Minibinder design against the ATP-binding protein FhuC

The target is the iron(3+)-hydroxamate import ATP-binding protein FhuC from the Terrabacteria group.

Target sequence: MIEIKNINQRYNKNGRKKTLEDISLVVKENAITALIGANGAGKSTLLGVITNLIPALSGTVTIDGMDIKRIKTSEVAKKVAILKQTHNINIRITVNDLVEFGRFPHCGGRLTDVDKQKAEESLKYMNLSGLEHRYLDELSGGQRQRAFIAMILAQDTPYIFFDEPLNNLDIKYSVEMMKVIKNLVIELNKTVVVVLHDINFASAYADHIIAMKDGRIISQGSPKDIITKAVLDDVFDHDFNIVEQDGKSVCLYYDKM

Starting binder: EWRDGVIILRDGDRSLTRPALLDDEAFEELFEILRAALPPKRAEAYPEPDGRRTLLIFDFEYD

Predicted complex (target, then binder):
Amino acid sequence: MIEIKNINQRYNKNGRKKTLEDISLVVKENAITALIGANGAGKSTLLGVITNLIPALSGTVTIDGMDIKRIKTSEVAKKVAILKQTHNINIRITVNDLVEFGRFPHCGGRLTDVDKQKAEESLKYMNLSGLEHRYLDELSGGQRQRAFIAMILAQDTPYIFFDEPLNNLDIKYSVEMMKVIKNLVIELNKTVVVVLHDINFASAYADHIIAMKDGRIISQGSPKDIITKAVLDDVFDHDFNIVEQDGKSVCLYYDKM
Amino acid sequence: EWRDGVIILRDGDRSLTRPALLDDEAFEELFEILRAALPPKRAEAYPEPDGRRTLLIFDFEYD
């Protein structure tokens, strides 16, 4: 279980403006939690604090009852994985070599037969069989993203954080990616937190939504609790219209003329 | 602008080494990906003295 208690964060320790202000939450296990909010709300910073990539001013993060600052980095790497937003990949390594890097916390450079099997299973799960010897730059954008997720899956952690995994994907690959993420929860019992820019993807795919504004959690709950005019107008400073389609809340944000 | 390179993930005396073809921007992107997933403590690029390849060393120092 991941618990965050009274986290405050600021990049300039002597500055006045906090990036995170008194954040407390418990990550819902075996579920997809979507983190939404405008750019600058603190979403990526929160992920960095939870995963011990960014120091906090105060507060605590615990993973399975252990303070993240008191456990070895290698043990954190076996519990938590994060895939950050990527913009470009200009390196030629094979898909297999990338995915095998995910085993490094477990083997430290001496890949066993178990490590090779985990990497192969992750490739197969991500529908990359037959592409093992291809270079990353020979893949479509969607296949390349699947390769990075396969590396994360090979790391074999119960908690997975995705920082804007749909960025730079067209609609077809974005839907496919959300189906993959959902299957990580349903089929592999993972606990997933995903930063989503698109409110309608959060409405359609998340089990729980956390809405952030100005470094604070404004509201959290089910999609039906959060994807409402009252919550979204406040979080995004915009005039939304919410309709229901096939049991899902759909957010219309175009201006009314 | 592609160059021969070697990616080295290192933790003390243990290492995982893989060949790669690199451009200047690839190092920063790979570092950010590994930093998020498999956080290295530091990473540096070392051109070999003969100029034929560049070593990209990611030190993990997990303990």
């Amino acid at each position: 279980m991941i618990e965050i208690k009274n986290i405050n964060q600021r990049y300039n320790k002597n500055g006045r403006k906090k990036t995170l202000e008194d954040i407390s939450l418990v990550v819902k296990e075996n579920a997809i939690t979507a983190l939404i909010g405008a750019n600058g709300a603190g979403k990526s910073t929160l992920l960095g604090v939870i995963t011990n990539l960014i120091p906090a001013l105060s507060g605590t993060v615990t993973i399975d009852g252990m303070d993240i600052k008191r456990i070895k980095t290698s043990e954190v790497a076996k519990k938590v994985a994060i895939l950050k937003q990527t913009h470009n990949i200009n390196i030629r390594i094979t898909v297999n070599d990338l995915v095998e890097f995910g085993r490094f916390p477990h083997c430290g450079g001496r890949l066993t037969d178990v490590d090779k099997q985990k990497a192969e299973e992750s490739l197969k799960y991500m529908n990359l069989s037959g592409l093992e010897h291809r270079y990353l730059d020979e893949l479509s954008g969607g296949q390349r993203q699947r390769a990075f997720i396969a590396m994360i899956l090979a790391q074999d952690t119960p908690y997975i954080f995705f920082d804007e995994p749909l960025n730079n994907l067209d609609i077809k690959y974005s839907v496919e990616m959300m189906k993959v993420i959902k299957n990580l929860v349903i089929e592999l019992n993972k606990t997933v937190v995903v930063v989503l820019h698109d409110i309608n993807f959060a409405s359609a795919y998340a089990d729980h939504i956390i809405a952030m504004k100005d470094g604070r959690i404004i509201s959290q709950g089910s999609p039906k609790d959060i994807i409402t005019k009252a919550v979204l107008d406040d979080v995004f400073d915009h005039d939304f219209n919410i309709v229901e389609q096939d049991g899902k809340s759909v957010c219309l944000y175009y201006d009314k003329m | 602008e592609w160059r021969d390179g070697v990616i080295i993930l290192r933790d003390g005396d243990r290492s995982l080494t893989r060949p790669a073809l690199l451009d200047d921007e690839a190092f920063e992107e790979l570092f950010e990906i590994l930093r998020a997933a498999l956080p290295p403590k530091r990473a540096e690029a070392y051109p070999e003295p003969d100029g034929r390849r560049t070593l990209l060393i990611f030190d993990f120092e997990y303990d």

All structures here are computed, so every effect on binding is a prediction rather than a measurement.

The first variant, Ile7Tyr, changes a residue in the binder's first strand that rests on target Phe101. Against the starting design, which is the reference until a variant beats it, the predicted effect is strongly negative. No reliable binding pose emerges, perhaps because tyrosine is too bulky here.

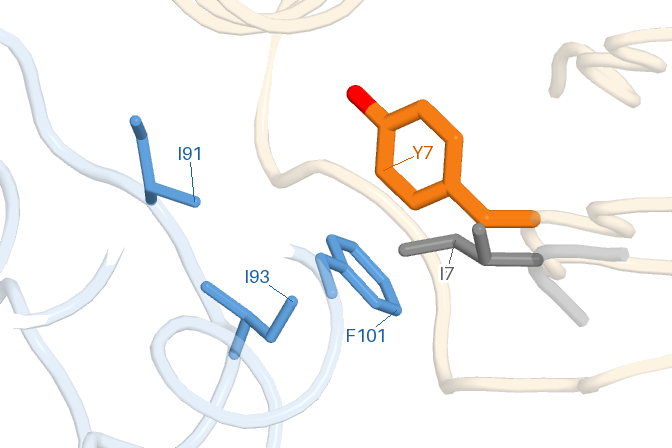
Ile7Tyr near target Ile91, Ile93 and Phe101, with the old side chain gray, the new one orange and target residues blue. The close-ups each come from a single predicted structure, whose polar contacts are dashed; only those that persist from model to model count as bonds in the text.

Arg14Leu + Tyr62Gln replaces an arginine lying against target Gly108 and a loop tyrosine touching target Thr73, Ser74, Phe104 and Pro105. The pair has a strongly negative predicted effect. The binder cannot be placed with confidence, and either replacement could be responsible.

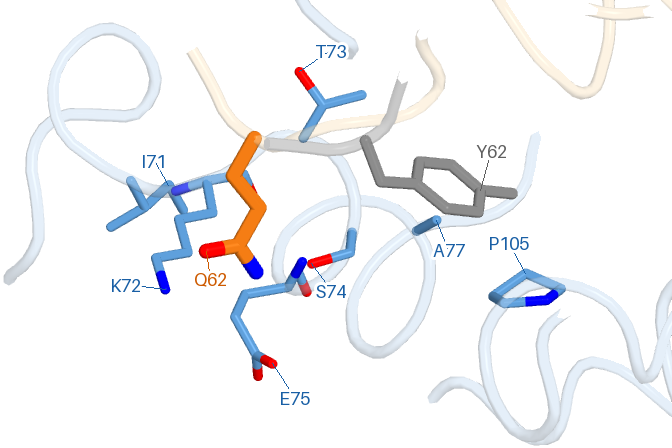
Tyr62Gln overlaid on the reference pose, near target Thr73, Ser74 and Pro105.

Trp2Arg removes a loop tryptophan that contacts target Asn90 and Ile91. The predicted effect is about neutral, so the reference stays. Arginine keeps Asn90 and forms a salt bridge with target Asp137, a gain possibly offset by losing Ile91 and approaching the like charge of target Arg92.

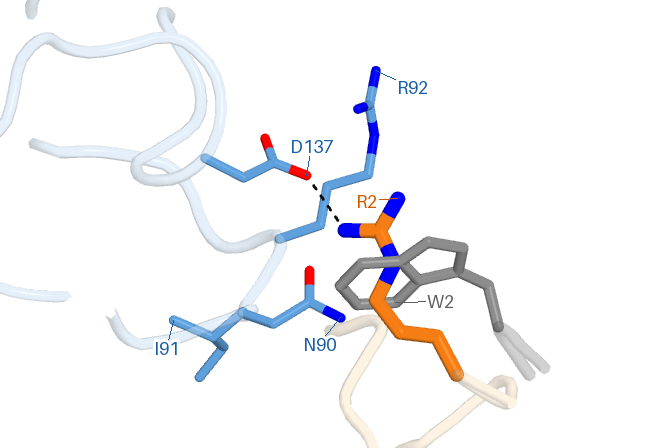
Trp2Arg with target Asn90, Ile91, Arg92 and Asp137.

Ser15Val alters a second-strand serine that only grazes target Gly108 and Gly109. Here the predicted effect is negative. Valine touches them just as lightly, and binder Trp2 gains target Asp137, so the contacts do not explain the decline.

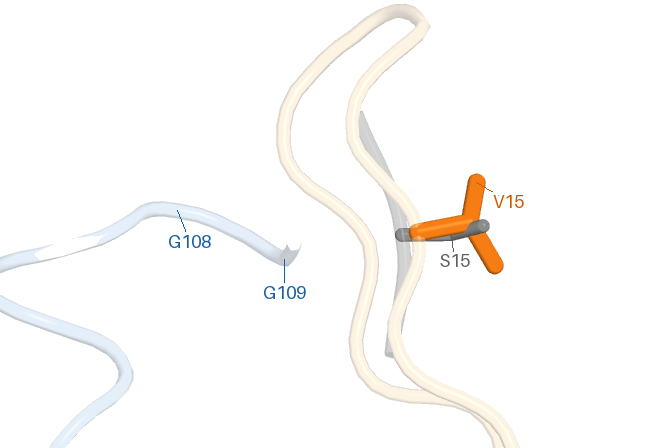
Ser15Val beside target Gly108 and Gly109.

Ile7Leu exchanges the isoleucine on target Phe101 for its isomer. The predicted effect is strongly negative, with no dependable pose. Since tyrosine also fares badly, the position may need the shape of isoleucine, whose beta branching suits a strand.

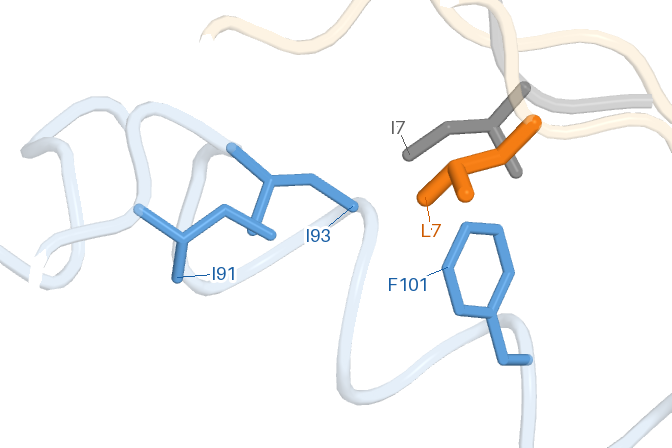
Ile7Leu near target Ile91, Ile93 and Phe101.

Asp11Leu takes the charge off a first-strand residue touching target Phe104. Its predicted effect is negative. Leucine keeps Phe104 and adds target Gly108, but binder Leu38 leaves target Phe101, Gly102 and Pro105. That loss may outweigh the gains, which include binder Pro39 reaching target Leu53 and Ala77.

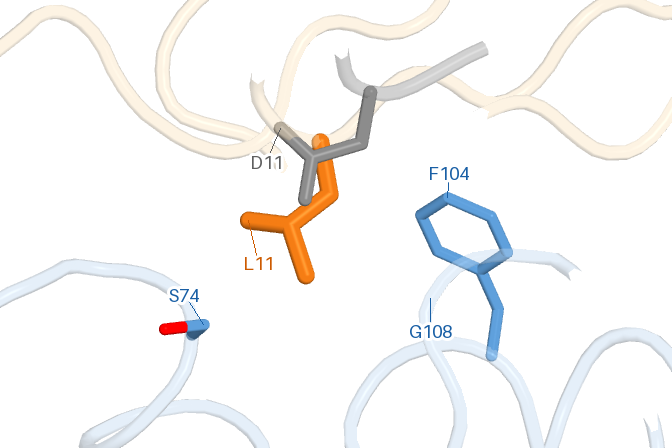
Asp11Leu with target Ser74, Phe104 and Gly108.

Arg18His replaces a second-strand arginine that lies on target Phe101 and forms salt bridges with target Asp97 and Glu100. A large negative effect is predicted. The model finds no convincing pose, probably because the shorter, mostly uncharged histidine cannot serve this acidic patch.

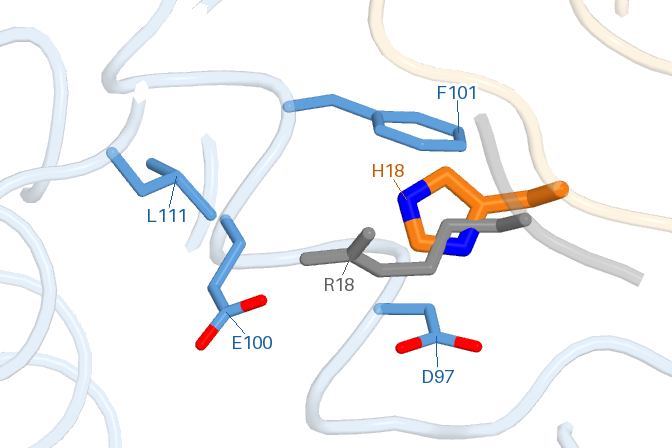
Arg18His with target Asp97, Glu100, Phe101 and Leu111.

Asp50Leu changes a third-strand residue with no consistent target contact. The predicted effect is strongly positive, and this variant becomes the reference. Leucine has no consistent contact either. Elsewhere, binder Pro39 gains target Ala77 and binder Lys41 gains target Thr73, while binder Phe60 and Tyr62 lose target Phe104 and Pro105, respectively. The benefit seems indirect, perhaps because leucine favors a strand more than aspartate does.

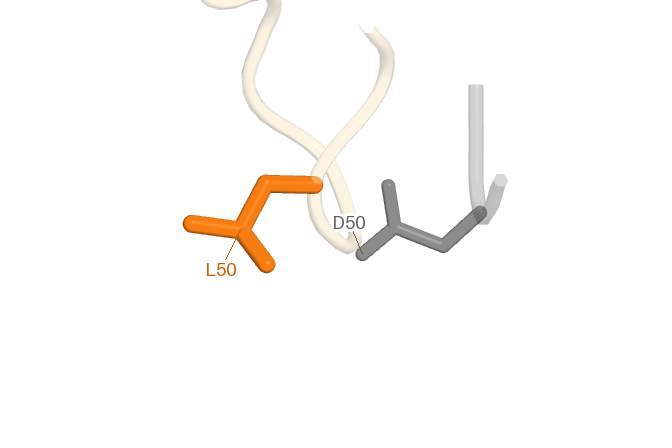
Asp50Leu with the earlier binder overlaid on the new pose, and no target residue near enough to draw.

Leu38Phe enlarges a residue just past the binder's helix that touches target Gly102, Pro105 and Gln155. With a positive predicted effect, it joins Leu50 in the reference. The ring gives up Gly102, keeps the others and adds target Phe101 and Phe104, suggesting that aromatic packing suits this patch.

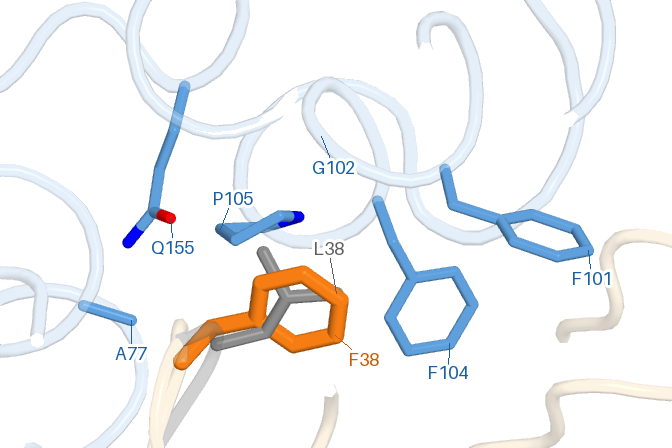
Leu38Phe among target Phe101, Gly102, Phe104, Pro105 and Gln155.

Ala37His changes a helix alanine whose backbone hydrogen-bonds to target Gln155 and to the backbone of target Ile82. The predicted effect is sharply negative. Histidine reaches target Met151 and Ile152, but the Ile82 bond disappears. A larger side chain probably holds the backbones apart.

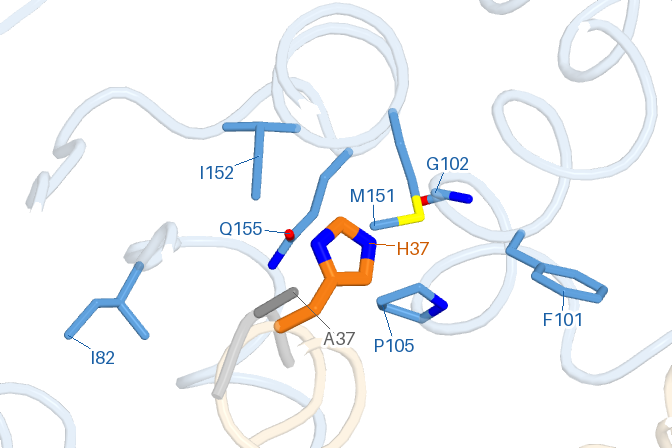
Ala37His with target Ile82, Met151, Ile152 and Gln155.

Ala36Glu alters the neighboring alanine, which sits against target Ile82 and Lys84 and also shares a backbone hydrogen bond with Ile82. This gives a negative predicted effect. Glutamate touches target Leu53 and Lys84 but forms no salt bridge and loses Ile82, again suggesting a need for close approach.

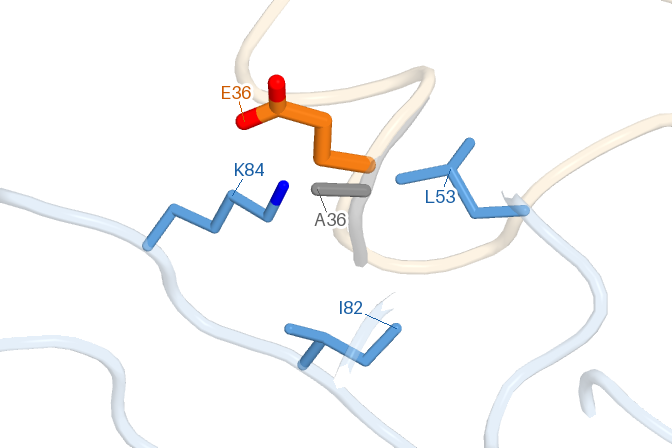
Ala36Glu with target Leu53, Ile82 and Lys84.

In Arg10Met + Glu29Arg, the old arginine brushes target Phe104, while the helix glutamate hydrogen-bonds to target His87 and touches target Ile89. Together their predicted effect is strongly negative. Methionine stays marginal, and the new arginine retains only Ile89. Losing the His87 bonds is a plausible cause, though neither replacement is tested alone.

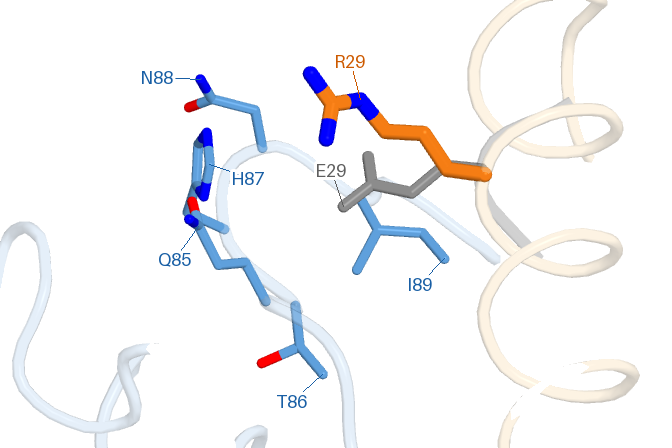
Glu29Arg near target Thr86, His87 and Ile89.

Asp11Arg + Leu21Glu changes the aspartate on target Phe104 and a loop leucine that lies against target Arg92 and pairs with its backbone. The predicted effect is positive, and both enter the reference. Those contacts persist, Arg11 adds a hydrogen bond to the backbone of target Pro105, and binder Phe38 gains target Gly102 and Met151. The new bond may help, as may an acid near Arg92, but their contributions cannot be separated.

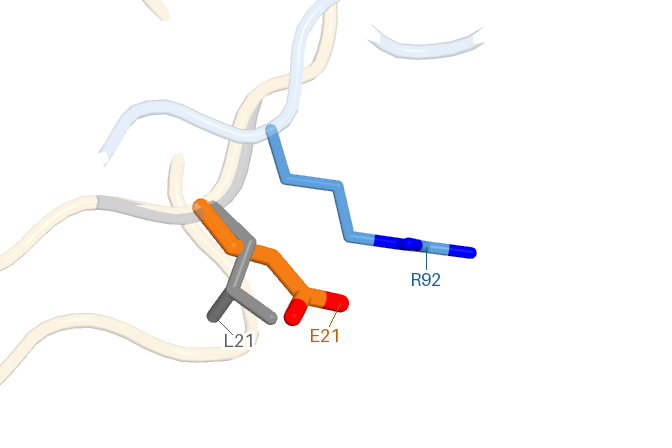
Leu21Glu beside target Arg92.

Ala37Phe + Phe38Tyr alters the alanine bonded to target Ile82 and Gln155 and the ring nestled among target Phe101, Phe104, Pro105 and Met151. For this pair the predicted effect is strongly negative. Phe37 loses its backbone bonds and takes over target Phe101, Gly102 and Met151, while Tyr38 shifts toward target Thr73 and Ser74. The added ring may crowd out its neighbor.

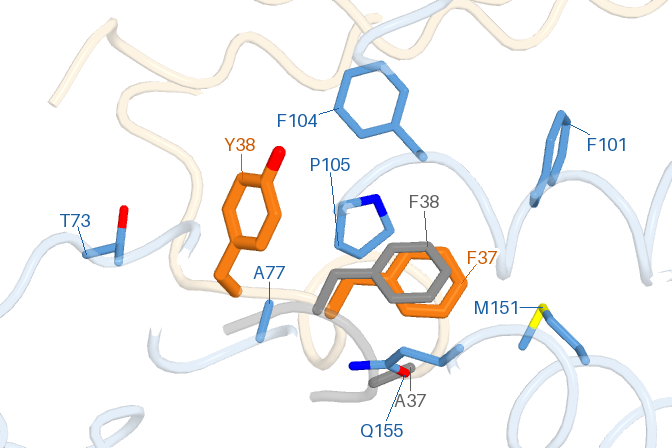
Ala37Phe + Phe38Tyr with target Thr73, Phe101, Phe104, Pro105 and Met151.

Leu34Phe + Pro39Tyr replaces a helix leucine touching target Met151 and a loop proline touching target Ala77. The prediction is a large negative effect. Both rings find more partners, including target Leu98 and Phe101 for Phe34 and target Thr51, Leu53 and Val76 for Tyr39. However, hydrogen bonds to the target backbone at Ile82, Pro105 and Gly108 are lost, so the bulk may unseat the binder.

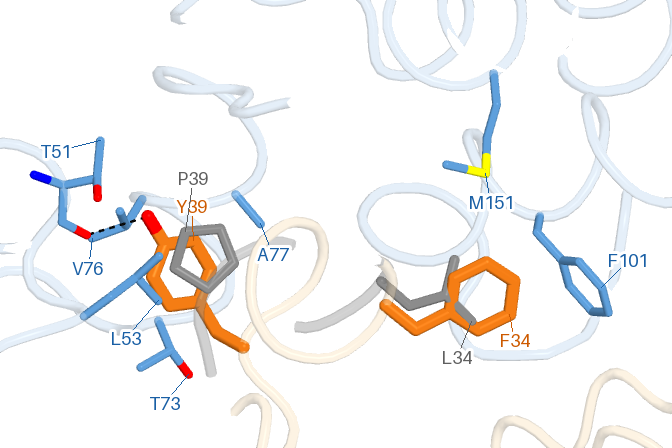
Leu34Phe + Pro39Tyr with target Thr51, Leu53, Ala77, Phe101 and Met151.

Ala37Pro returns to the alanine whose backbone bonds to target Ile82 and Gln155. Its predicted effect is strongly negative. Only the Gln155 bond survives at this position, probably because proline has no amide hydrogen to donate and can distort a helix.

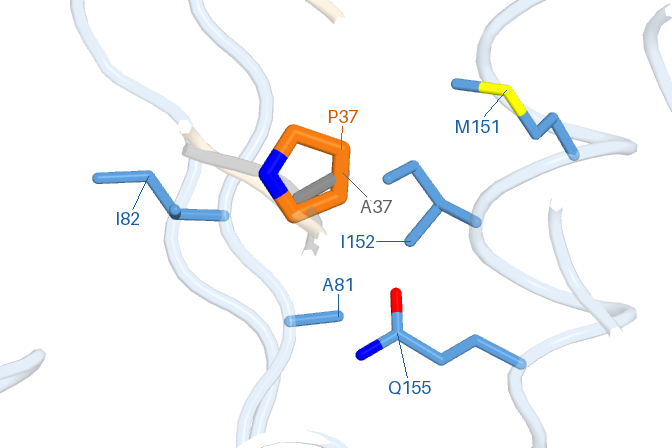
Ala37Pro near target Ala81, Ile82, Met151 and Gln155.

Leu9Asn + Ala26Leu changes a first-strand leucine on target Phe101 and Phe104 and a helix alanine on target Asn90. The effect is predicted to be strongly negative, and no trustworthy pose results. Polar asparagine may suit the aromatic surface poorly, although crowding at position 26 could also contribute.

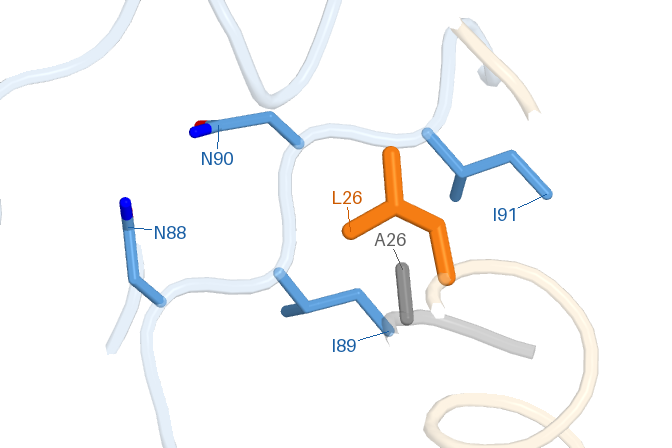
Ala26Leu near target Asn88, Ile89, Asn90 and Ile91.

Leu9Lys + Arg10Gln replaces the same leucine and the adjacent arginine that skims target Phe104. The predicted effect is strongly negative. Lysine scarcely reaches Phe104, glutamine only grazes target Cys107 to Gly109, and binder Ile7 and Arg11 lose their contacts. As with asparagine, losing hydrophobic packing at position 9 is a likely but unisolated cause.

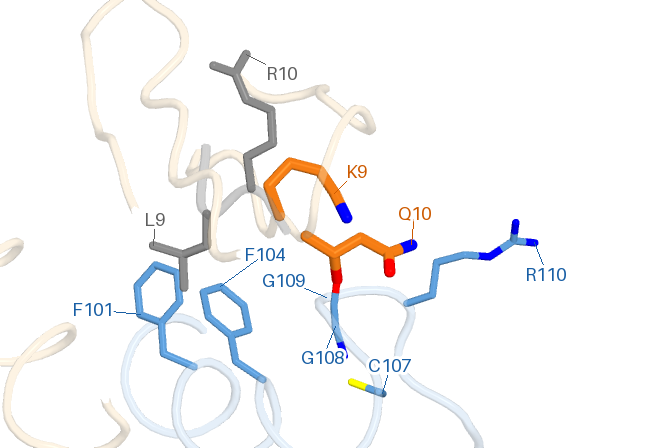
Leu9Lys + Arg10Gln with target Phe101, Phe104, Cys107, Gly108 and Gly109.

The best design overall carries Asp11Arg + Leu21Glu + Leu38Phe + Asp50Leu. It is predicted to be far better than the start, and its interface is modeled with confidence.

Final binder: EWRDGVIILRRGDRSLTRPAELDDEAFEELFEILRAAFPPKRAEAYPEPLGRRTLLIFDFEYD

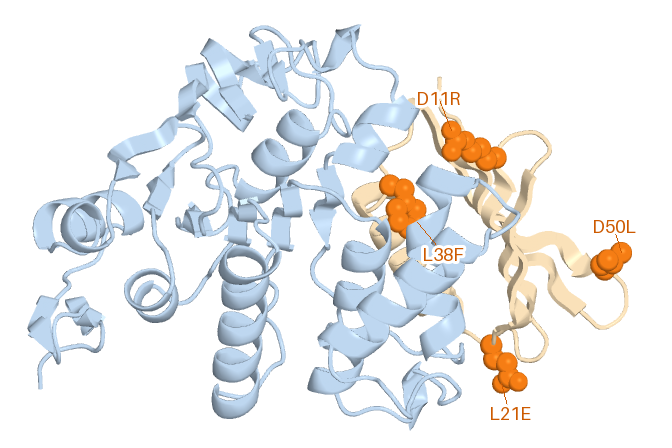
The final complex, with the target pale blue, the binder pale orange and side chains that differ from the start as orange spheres.

The predictions favor a binder that covers target Phe101 and Phe104 with well-fitted hydrophobic side chains: isoleucine at 7, phenylalanine at 38 and probably leucine at 9. They favor alanine at binder positions 36 and 37, where the helix bonds to the backbone of target Ile82. Around this core, binder Arg18 meets target Asp97 and Glu100, and binder Glu29 appears to suit target His87. Binder Leu50 helps without steady target contact, and Arg11 and Glu21 are favored when introduced together.

The predictions argue against reshaping binder Ile7, putting histidine at 18, or placing bulk or proline where the backbones meet, and probably against polar residues at 9. Extra side-chain contacts appear to be a poor trade when they cost hydrogen bonds to the target's backbone.